# Reading a minibinder's interface with an AraC family regulator

The target is an AraC family transcriptional regulator from Winogradskyella sp., possibly just one domain of it.

Target sequence: MEKNQMHKHYAIQISIPIEGTLTLIANTEETTFKTAVFIKPNILHRLESKGNNLHIFFNPHSRIGFYINSLIRDKPYYFNDELITNLVRPAKDFINNVIDIASLAECIEKNFEESSSFKKFESNASERILSVLDYIYKNKHRWVQAEECANLIHLSKSRFLHFFNEETGSTFRRSQLWIRICESVMMLKEKGISETAHHYGFYDNAHYGRAFKENLGFTPKAFINSAVLYNISEN

The starting design is a 71-residue minibinder: MVKVTPQFLLNKNPNGSLEAKFYFIVDGDDDDIRDRYLRSFREESLRRYVRRYRGRSPYDFPLVMISLSLS

The predicted pose of the binder on its target:
């Protein structure tokens, strides 16, 4: 199957078999499981199954993303059985049209936000990583240098890069690619590939296309041709 | 196999209002399946979901994608 190829992406992935089992192929290992697996950013992996499965992709820069990264620690992936009882039922309800996609998304997020361990993690969250993210997002019109962020939080460049990797689970360079790819999605539909790639500072359309597909799982052209837009204006 | 890939992108307008854009891709040729998933994108429910993120930083939107692999 074309979906059985090895891939990696910046988003944190949680994969759950709704029925039966999943098999993870990563780090030259093959593991079959009935629980949830948490997969760190940028881990090359492939999943195989014969039944229904739920796959959830979290932004590593979100509060929930930071929490999940802290649970995985120094491992490339981590198996967890507590999520099965909390998320499998909402997934089945969505498949059976009992709830809509917004309700499923809310269930997923509340599962983490309402836990005592998440609340404890939040109360101890580092302000330094948030300052760095604020700085990068305010300067998204250009590639931000690691030295700028290191100076912002009073670290050497080397210590900053290590700190950033520990906090986010990925490298400073991949984080900027991620931010630009996510920001570009809104412009891509309206302006097309060439103008969007130039606007977000990619070397050329090929560079943009590779980064887009790696991180979102489909090409910019496939997105433009196949995406259905839902515009929501909140009053 | 049907893949639904919602993307949640939020912009804060200068006047303080929020603008949310939701995108999804249905990977499949079955018109009945496509219609089923299009109906799952109820505007009122999506507005409720977006309200969860009032006052949050641009990077604090946790879900990038939900994908269901259906056999």
């Amino acid at each position: 199957m074309e979906k059985n190829q090895m891939h990696k992406h910046y988003a944190i992935q949680i994969s759950i078999p709704i029925e039966g089992t999943l098999t993870l192929i990563a780090n030259t290992e093959e593991t079959t499981f009935k629980t949830a697996v948490f997969i760190k950013p940028n881990i090359l992996h492939r999943l195989e199954s014969k039944g229904n499965n739920l796959h959830i992709f979290f932004n590593p820069h979100s509060r929930i993303g930071f929490y999940i990264n802290s649970l995985i620690r120094d491992k490339p992936y981590y198996f967890n059985d507590e999520l099965i009882t909390n998320l499998v039922r909402p997934a089945k309800d969505f498949i059976n049209n009992v709830i809509d996609i917004a309700s499923l998304a809310e269930c997923i997020e509340k599962n983490f936000e309402e836990s005592s361990s998440f609340k404890k993690f939040e109360s101890n969250a580092s302000e330094r990583i948030l300052s760095v993210l604020d700085y990068i997002y305010k300067n998204k019109h250009r590639w931000v240098q690691a030295e700028e962020c290191a100076n912002l939080i009073h670290l050497s460049k080397s210590r900053f890069l290590h700190f950033f990797n520990e906090e986010t689970g990925s490298t400073f360079r991949r984080s900027q690619l991620w931010i630009r790819i996510c920001e570009s999605v809104m412009m891509l539909k309206e302006k097309g590939i060439s103008e969007t790639a130039h606007h977000y500072g990619f070397y050329d359309n090929a560079h943009y296309g590779r980064a887009f597909k790696e991180n979102l799982g489909f090409t910019p052209k496939a997105f433009i041709n196949s995406a259905v837009l839902y515009n929501i204006s909140e009053n | 196999m049907v893949k639904v890939t919602p993307q949640f992108l939020l912009n804060k307008n200068p006047n303080g209002s929020l603008e949310a854009k939701f995108y999804f891709i249905v990977d499949g040729d079955d018109d009945d399946i496509r219609d089923r998933y299009l109906r799952s994108f109820r505007e009122e429910s999506l507005r409720r979901y977006v309200r969860r993120y009032r006052g949050r930083s641009p990077y604090d939107f946790p879900l990038v994608m939900i994908s269901l692999s259906l056999s």

Its strand 2 pairs with the target strand running from Val228 to Glu234, and its strand 3 with the one from Asn53 to Phe57. Helix 1 rests near target Phe94 and Ile101, while helix 2 faces target Glu106, Glu109, Glu113 and Glu234.

Every structure and effect on binding here comes from computation, not experiment. Each step mutates the parent sequence, the best design so far. Residues belong to the binder unless marked as the target's.

## Helix 2, nearby loops and the strand edges

Problem 1. Lys3 has no steady target contact, while Arg54 forms a salt bridge with target Glu234 and a hydrogen bond to the backbone of target Asn235. What does Lys3Asn+Arg54Phe do?

Solution. Computed binding holds steady, and the parent stays. Asn3 grazes target Met1, and Phe54 lies against target Glu234. The lost salt bridge may be dispensable because Arg51 also pairs with that glutamate.

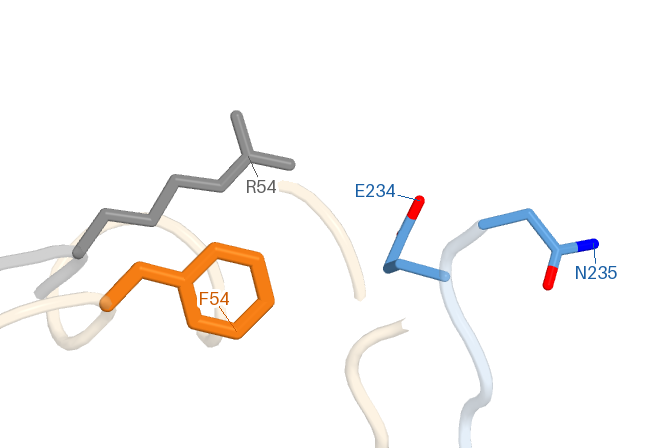
Arg54Phe beside target Glu234 and Asn235, with the old side chain gray, the new one orange and target residues blue. Only one of the repeated predictions is pictured each time, with dashes for its possible hydrogen bonds; the text follows the consensus of the predictions, so the two can differ.

Problem 2. Phe24 pairs its backbone with target Val228 and touches target Val228 and Tyr230. Tyr49 covers target Ala105, Glu106 and Glu109, hydrogen-bonding to the last. How does Phe24Tyr+Tyr49Ser fare?

Solution. It is expected to be a weaker binder and is dropped. Tyr24 keeps the backbone pairing and the target Tyr230 contact, but Ser49 only brushes target Ala102. Serine is probably too short to replace the ring, though either mutation could contribute.

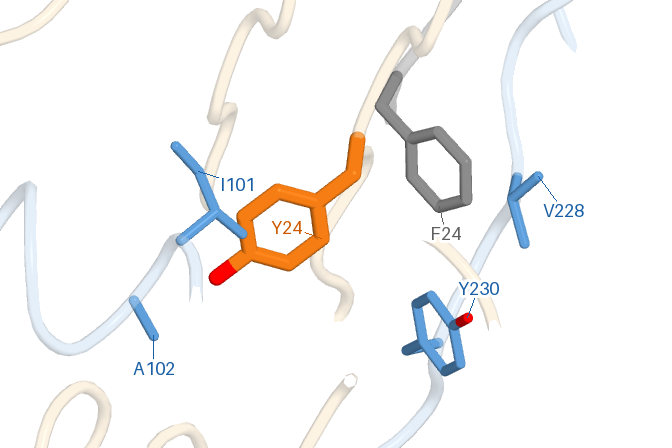
Phe24Tyr with target Ile101, Ala102, Val228 and Tyr230.

Problem 3. Leu63 contacts target Phe58, Ala105 and Glu109, and Leu70 contacts target Asn52 and Ile95. What follows from Leu63Ile+Leu70Phe?

Solution. The prediction is level, so the parent remains. Ile63 adds target Ile56 and Ile108, while Phe70 loses target Ile95. These hydrophobic changes may offset each other.

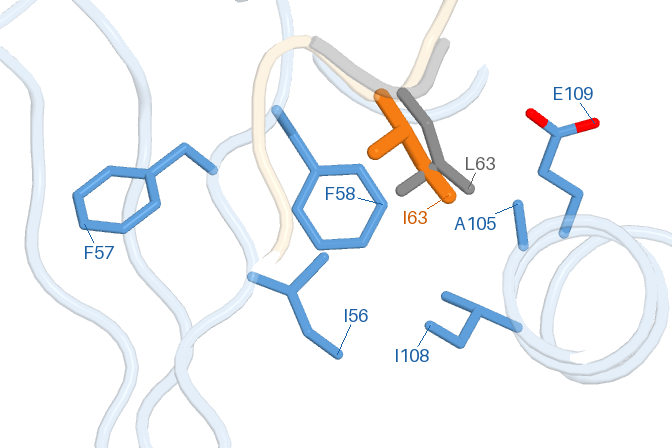
Leu63Ile among target Ile56, Phe58, Ala105, Ile108 and Glu109.

Problem 4. Ile25 sits against target Phe218, Phe223, Ser226 and Ala227. Ser45 hydrogen-bonds to target Asp100, and Phe61 skims target Asn59 and Ser62. Does Ile25Tyr+Ser45Met+Phe61Leu help or hurt?

Solution. Computed binding goes down, and the variant is set aside. Tyr25 trades target Ala227 for Ala222, Met45 touches target Asp100 without a hydrogen bond, and Leu61 remains peripheral. The missing bond or a bulkier ring among target aromatics could be responsible.

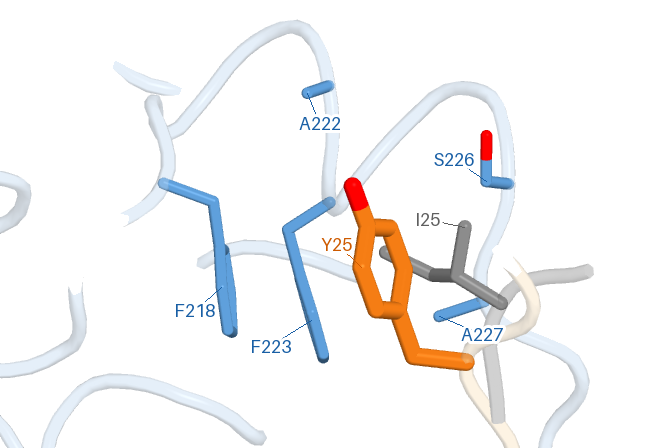
Ile25Tyr with target Phe218, Ala222, Phe223, Ser226 and Ala227.

Problem 5. Tyr53 hydrogen-bonds to target Glu109, and Asp60 touches target Arg63 and bonds to its backbone. Where does Tyr53Leu+Asp60Tyr land?

Solution. It comes out behind in the prediction and is discarded. Leu53 has no steady contact, and Tyr60 meets target Arg63 without the bond. Losing two hydrogen bonds, along with a negative charge beside an arginine, is a plausible cause.

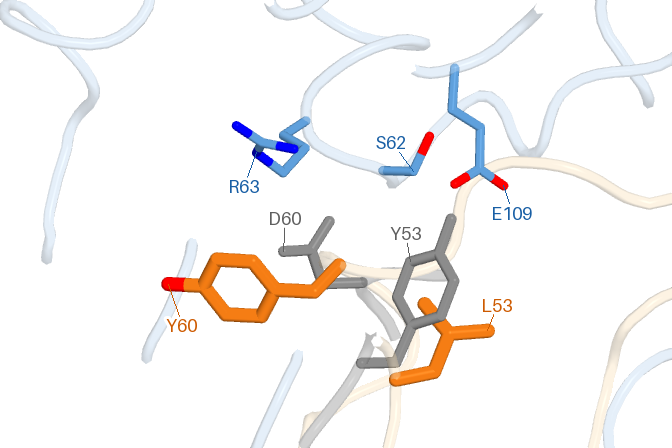
Asp60Tyr and Tyr53Leu near target Ser62, Arg63 and Glu109.

Problem 6. Leu9 touches target Met186, and Phe24 lies against target Val228 and Tyr230. What about Leu9Ala+Phe24Tyr?

Solution. Predicted binding is about the same, leaving the parent in place. Ala9 still reaches target Met186, and Tyr24 retains only its backbone pairing. Tyrosine seems tolerated here, which points toward Tyr49Ser as the trouble in step 2.

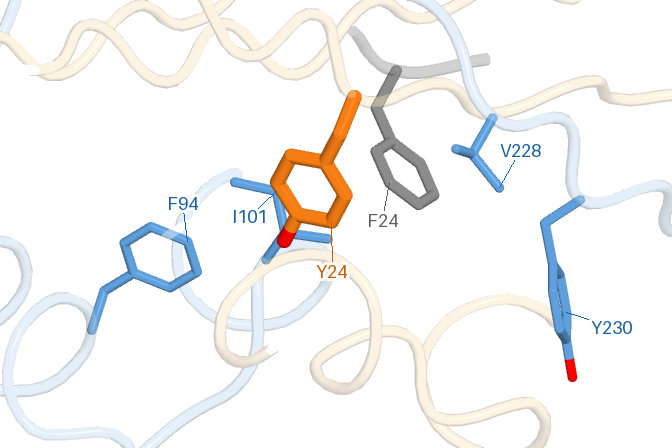
Phe24Tyr with target Phe94, Ile101, Val228 and Tyr230.

Problem 7. Glu43 rests on target Ile232, and Arg54 bonds with target Glu234 and Asn235. How does Glu43Val+Arg54Tyr compare?

Solution. The two designs tie in the prediction, and the parent is kept. Val43 just grazes target Tyr230, and Tyr54 has no steady partner. As in step 1, Arg54's bonds appear to contribute little.

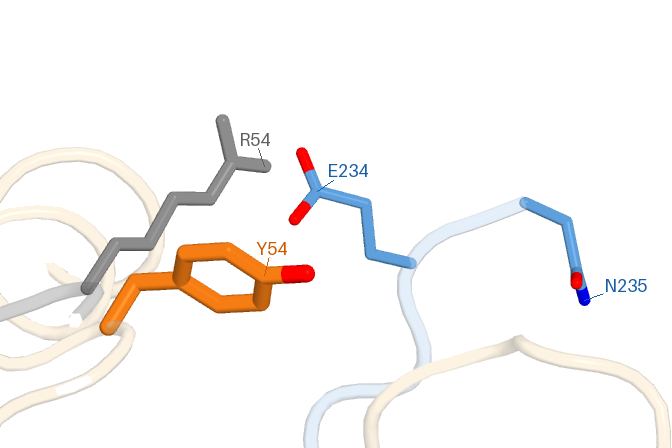
Arg54Tyr near target Glu234 and Asn235.

## The paired strands and their neighbours

Problem 8. Phe24 contacts target Val228 and Tyr230. Val64 pairs its backbone with target Phe57 and touches target Phe57, Asn59 and Trp178. What is the effect of Phe24Ile+Val64Ile?

Solution. This pair is predicted to strengthen binding and becomes the parent. Both backbone pairings survive, with Ile24 against target Val228 and Ile64 against target Asn59 and Trp178. Elsewhere, Asn11 gains a hydrogen bond to target Lys140, and Tyr23 one to the backbone of target Val185. Isoleucine suits strands and may settle them better, but neither mutation can be credited alone.

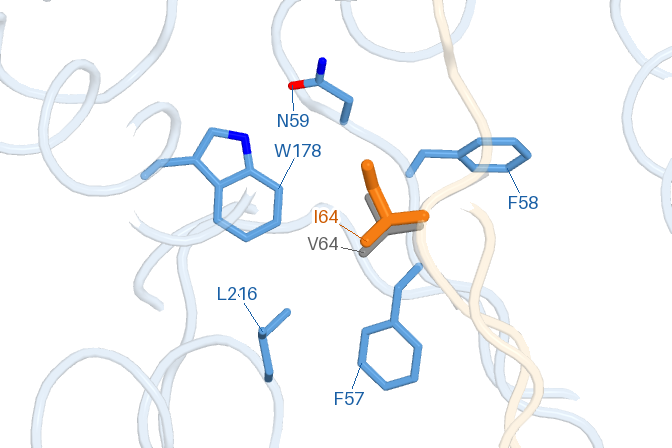
Val64Ile with target Phe57, Asn59, Trp178 and Leu216.

Problem 9. Ile24 pairs with and touches target Val228, and Ser67 does the same with target His55. What does Ile24Leu+Ser67Arg bring?

Solution. A predicted gain makes this the new parent. Arg67 keeps its hold on target His55 and also reaches target Phe57. Leu24 loses its pairing and makes only glancing contacts, while Phe22 adds a backbone bond to target Leu229. Arginine's long chain can lie across aromatic rings, which may help, although the shift along strand 2 could matter too.

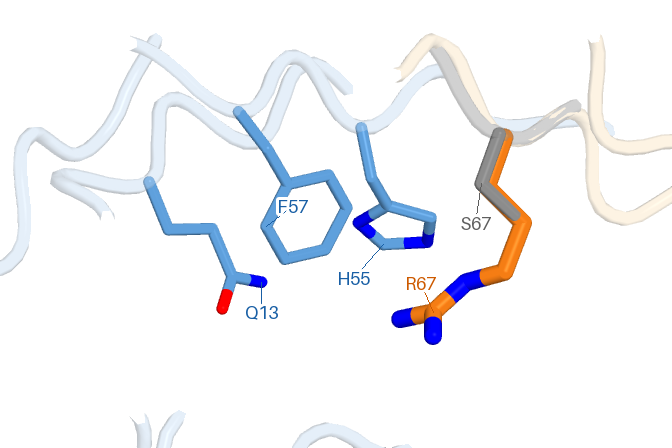
Ser67Arg with target Gln13, His55 and Phe57.

Problem 10. Ala20 pairs its backbone with target Ile232. Lys21 touches target Met186 and Asn231 and bonds to the former's backbone. How does Ala20Gln+Lys21Glu do?

Solution. Computed binding falls sharply, so the parent stands. Gln20 loses the pairing, Glu21 keeps its contacts without the hydrogen bond, and Pro6 and Phe8 leave target Ile101. Glutamine may crowd the strand, and glutamate may be repelled by target Glu190, Lys21's salt-bridge partner in several earlier variants.

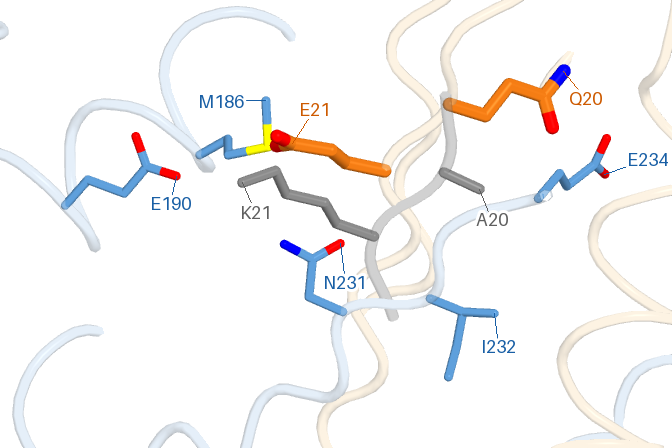
Lys21Glu and Ala20Gln near target Met186, Glu190, Asn231, Ile232 and Glu234, with the old binder laid onto the new pose.

Problem 11. Phe61 lightly meets target Asn59 and Ser62, and Ile66 nestles against target Leu104 and Ile108. What happens with Phe61Tyr+Ile66Ser?

Solution. The variant is expected to be a much weaker binder and is rejected. Tyr61 stays peripheral, while Ser66 merely brushes target Leu54 and His55. A small polar side chain probably leaves this hydrophobic patch unfilled.

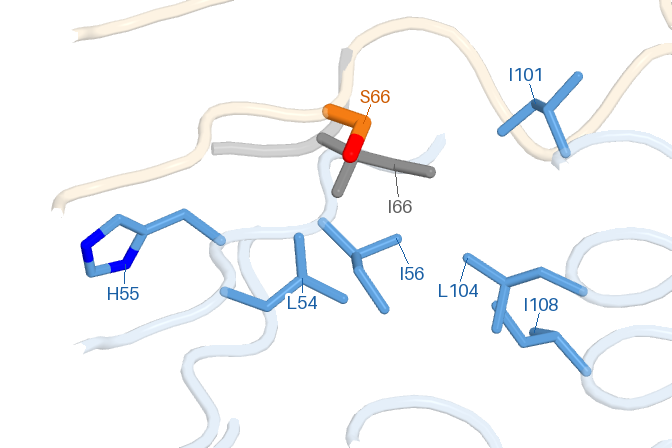
Ile66Ser with target Leu54, His55, Ile101, Leu104 and Ile108.

## Strand 1, the helices and the adjoining sheet

Problem 12. Leu9 touches target Val185, Leu46 touches target Tyr230, and Arg51 forms a salt bridge with target Glu234. What comes of Leu9Phe+Leu46Pro+Arg51Ile?

Solution. The predicted loss is large, and the parent is unchanged. The binder cannot be placed reliably, so contacts offer no explanation. Proline lacks the backbone hydrogen a helix needs and may disrupt helix 2, but the other mutations remain suspects.

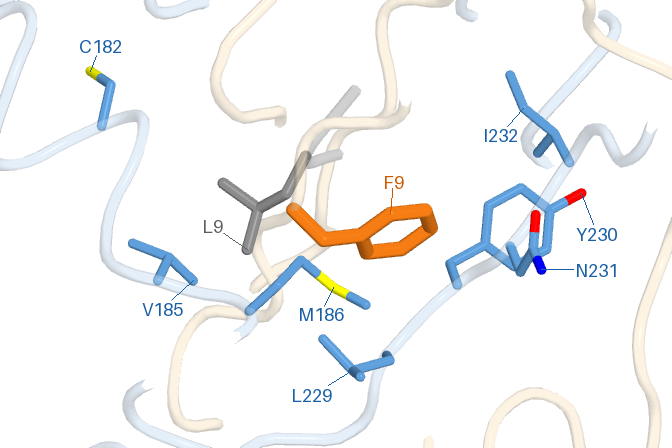
Leu9Phe with target Cys182, Val185, Met186 and Leu229 through Ile232.

Problem 13. Phe22 pairs with target Leu229 and Tyr230 and leans on target Ile232, while Leu24 has only faint contacts. Pro62 pairs with target Asn59 and touches target Phe58, Ser62, Ile64 and Glu109. How does Phe22Ala+Leu24Ile+Pro62Val fare?

Solution. It comes out far behind in the prediction and is not kept. Ala22 retains only the bond to target Tyr230, Ile24 pairs with target Val228, and Val62 preserves most of proline's contacts. Since Ile24 served in an earlier parent, losing the ring at 22 or proline's stiffness at 62 is the likelier cause.

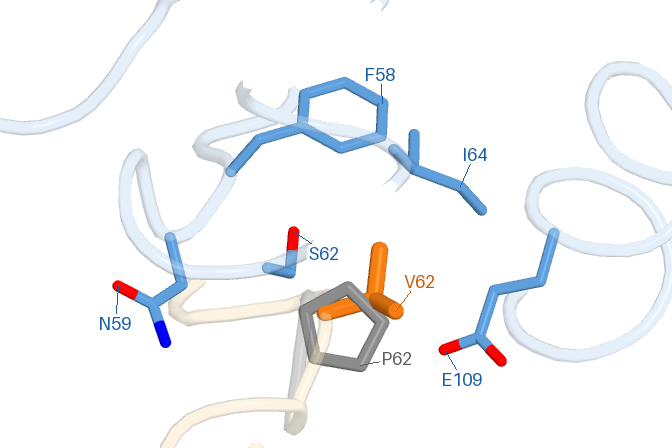
Pro62Val with target Phe58, Asn59, Ser62, Ile64 and Glu109.

Problem 14. Arg42 lies against target Asp100, and Tyr49 spans target Ala105, Glu106 and Glu109. What does Arg42Ile+Tyr49Ala do?

Solution. It is predicted to weaken binding greatly, and the parent carries on. Ile42 contacts target Tyr230 instead, and Ala49 scarcely reaches target Ala102. Both variants that shrink Tyr49 score lower in the prediction, suggesting its ring and hydroxyl matter, though neither changes it alone.

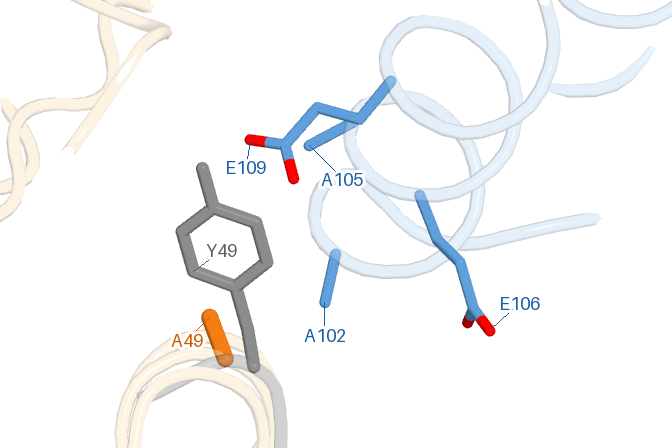
Tyr49Ala with target Ala102, Ala105, Glu106 and Glu109.

Problem 15. Pro6 touches target Ile101, Gln7 skims target Leu216, Phe218 and Phe223, and Glu19 rests on target Met186. Where does Pro6Phe+Gln7Leu+Glu19Asp land?

Solution. Computed binding goes up, and this becomes the parent. Phe6 covers target Phe94 as well as Ile101, Leu7 lightly meets target Val185, Phe218 and Phe223, and Asp19 hydrogen-bonds to target Ser233. Leu24 also pairs with target Val228. More hydrophobic cover and a strand freed of proline may both help, but the shares are unknown.

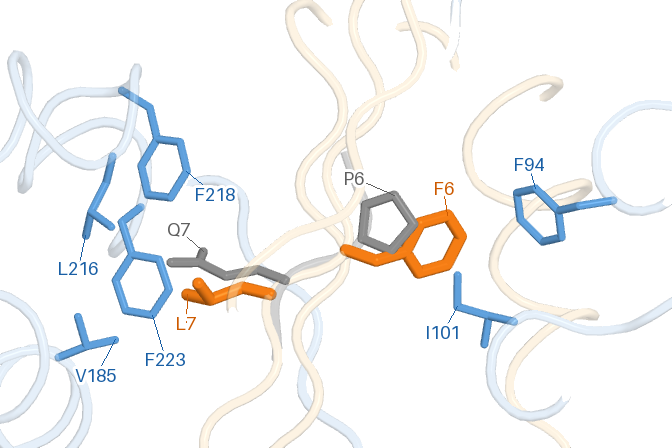
Pro6Phe and Gln7Leu with target Phe94, Ile101, Val185, Leu216, Phe218 and Phe223.

Problem 16. Ser17 grazes target Glu234 and Asn235, and Tyr37 lies on target Phe94. What is the effect of Ser17Asn+Tyr37Lys?

Solution. Predicted binding hardly moves, so the parent stays. Asn17 bonds to target Asn235, and Lys37 to target Asn97 and the backbones of target Phe94 and Ile95. Arg36, Ser40 and Glu43 lose hydrogen bonds, however, perhaps cancelling any benefit.

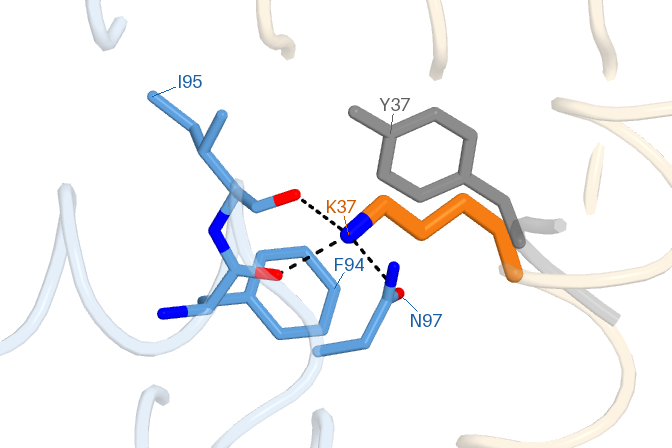
Tyr37Lys with target Phe94, Ile95 and Asn97.

Problem 17. Phe61 skims target Asn59 and Ser62, while Ser69 pairs with target Asn53 and hydrogen-bonds to target His55. How does Phe61Tyr+Ser69Leu compare?

Solution. The prediction is essentially unchanged, and the parent is retained. Tyr61 remains peripheral, and Leu69 keeps the pairing while lying against target Asn53 and His55, perhaps making up for the lost bond. That Tyr61 is tolerated here further implicates Ile66Ser in step 11.

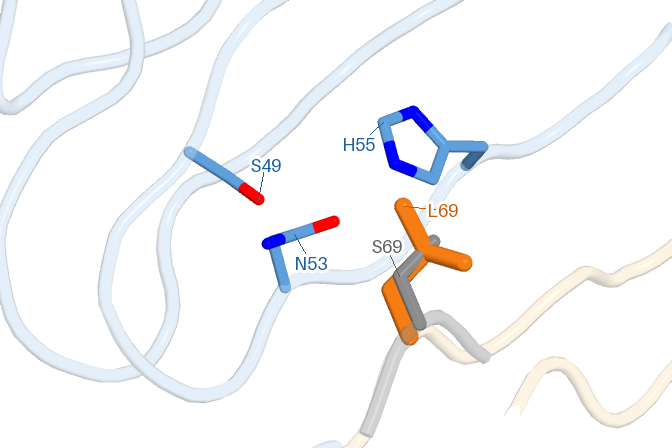
Ser69Leu with target Ser49, Asn53 and His55.

## The whole interface

The best design comes from step 15 and carries Pro6Phe+Gln7Leu+Glu19Asp+Phe24Leu+Val64Ile+Ser67Arg. It is expected to be a much stronger binder than the start, and its interface is modelled with confidence.

Final sequence: MVKVTFLFLLNKNPNGSLDAKFYLIVDGDDDDIRDRYLRSFREESLRRYVRRYRGRSPYDFPLIMIRLSLS

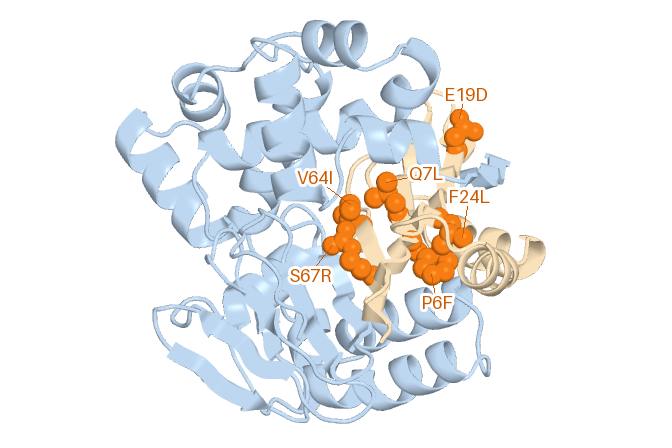
The final complex, with the target pale blue, the binder pale orange and side chains that differ from the start as orange spheres.

The predictions favor a binder that pairs with both target strands, through positions 18 to 24 and 64 to 69, and covers the hydrophobic surfaces nearby. That means Phe6 over target Phe94 and Ile101, Phe22 on target Ile232, Ile25 by target Phe218 and Phe223, and Ile66 against target Leu104 and Ile108. Aliphatic side chains at 7, 24 and 64, aspartate at 19 and arginine at 67 belong to the favored combinations. Toward the acidic target helix, the predictions favor tyrosines at 49 and 53 bonding to target Glu109, with Ser45 and Asp60 keeping their nearby polar partners.

Positions 54, 61 and 69 appear more forgiving. Because mutations always came in groups, the cautions are inferences: avoid small side chains at 22, 49 and 66, added bulk at 20, negative charge at 21, and proline within helix 2.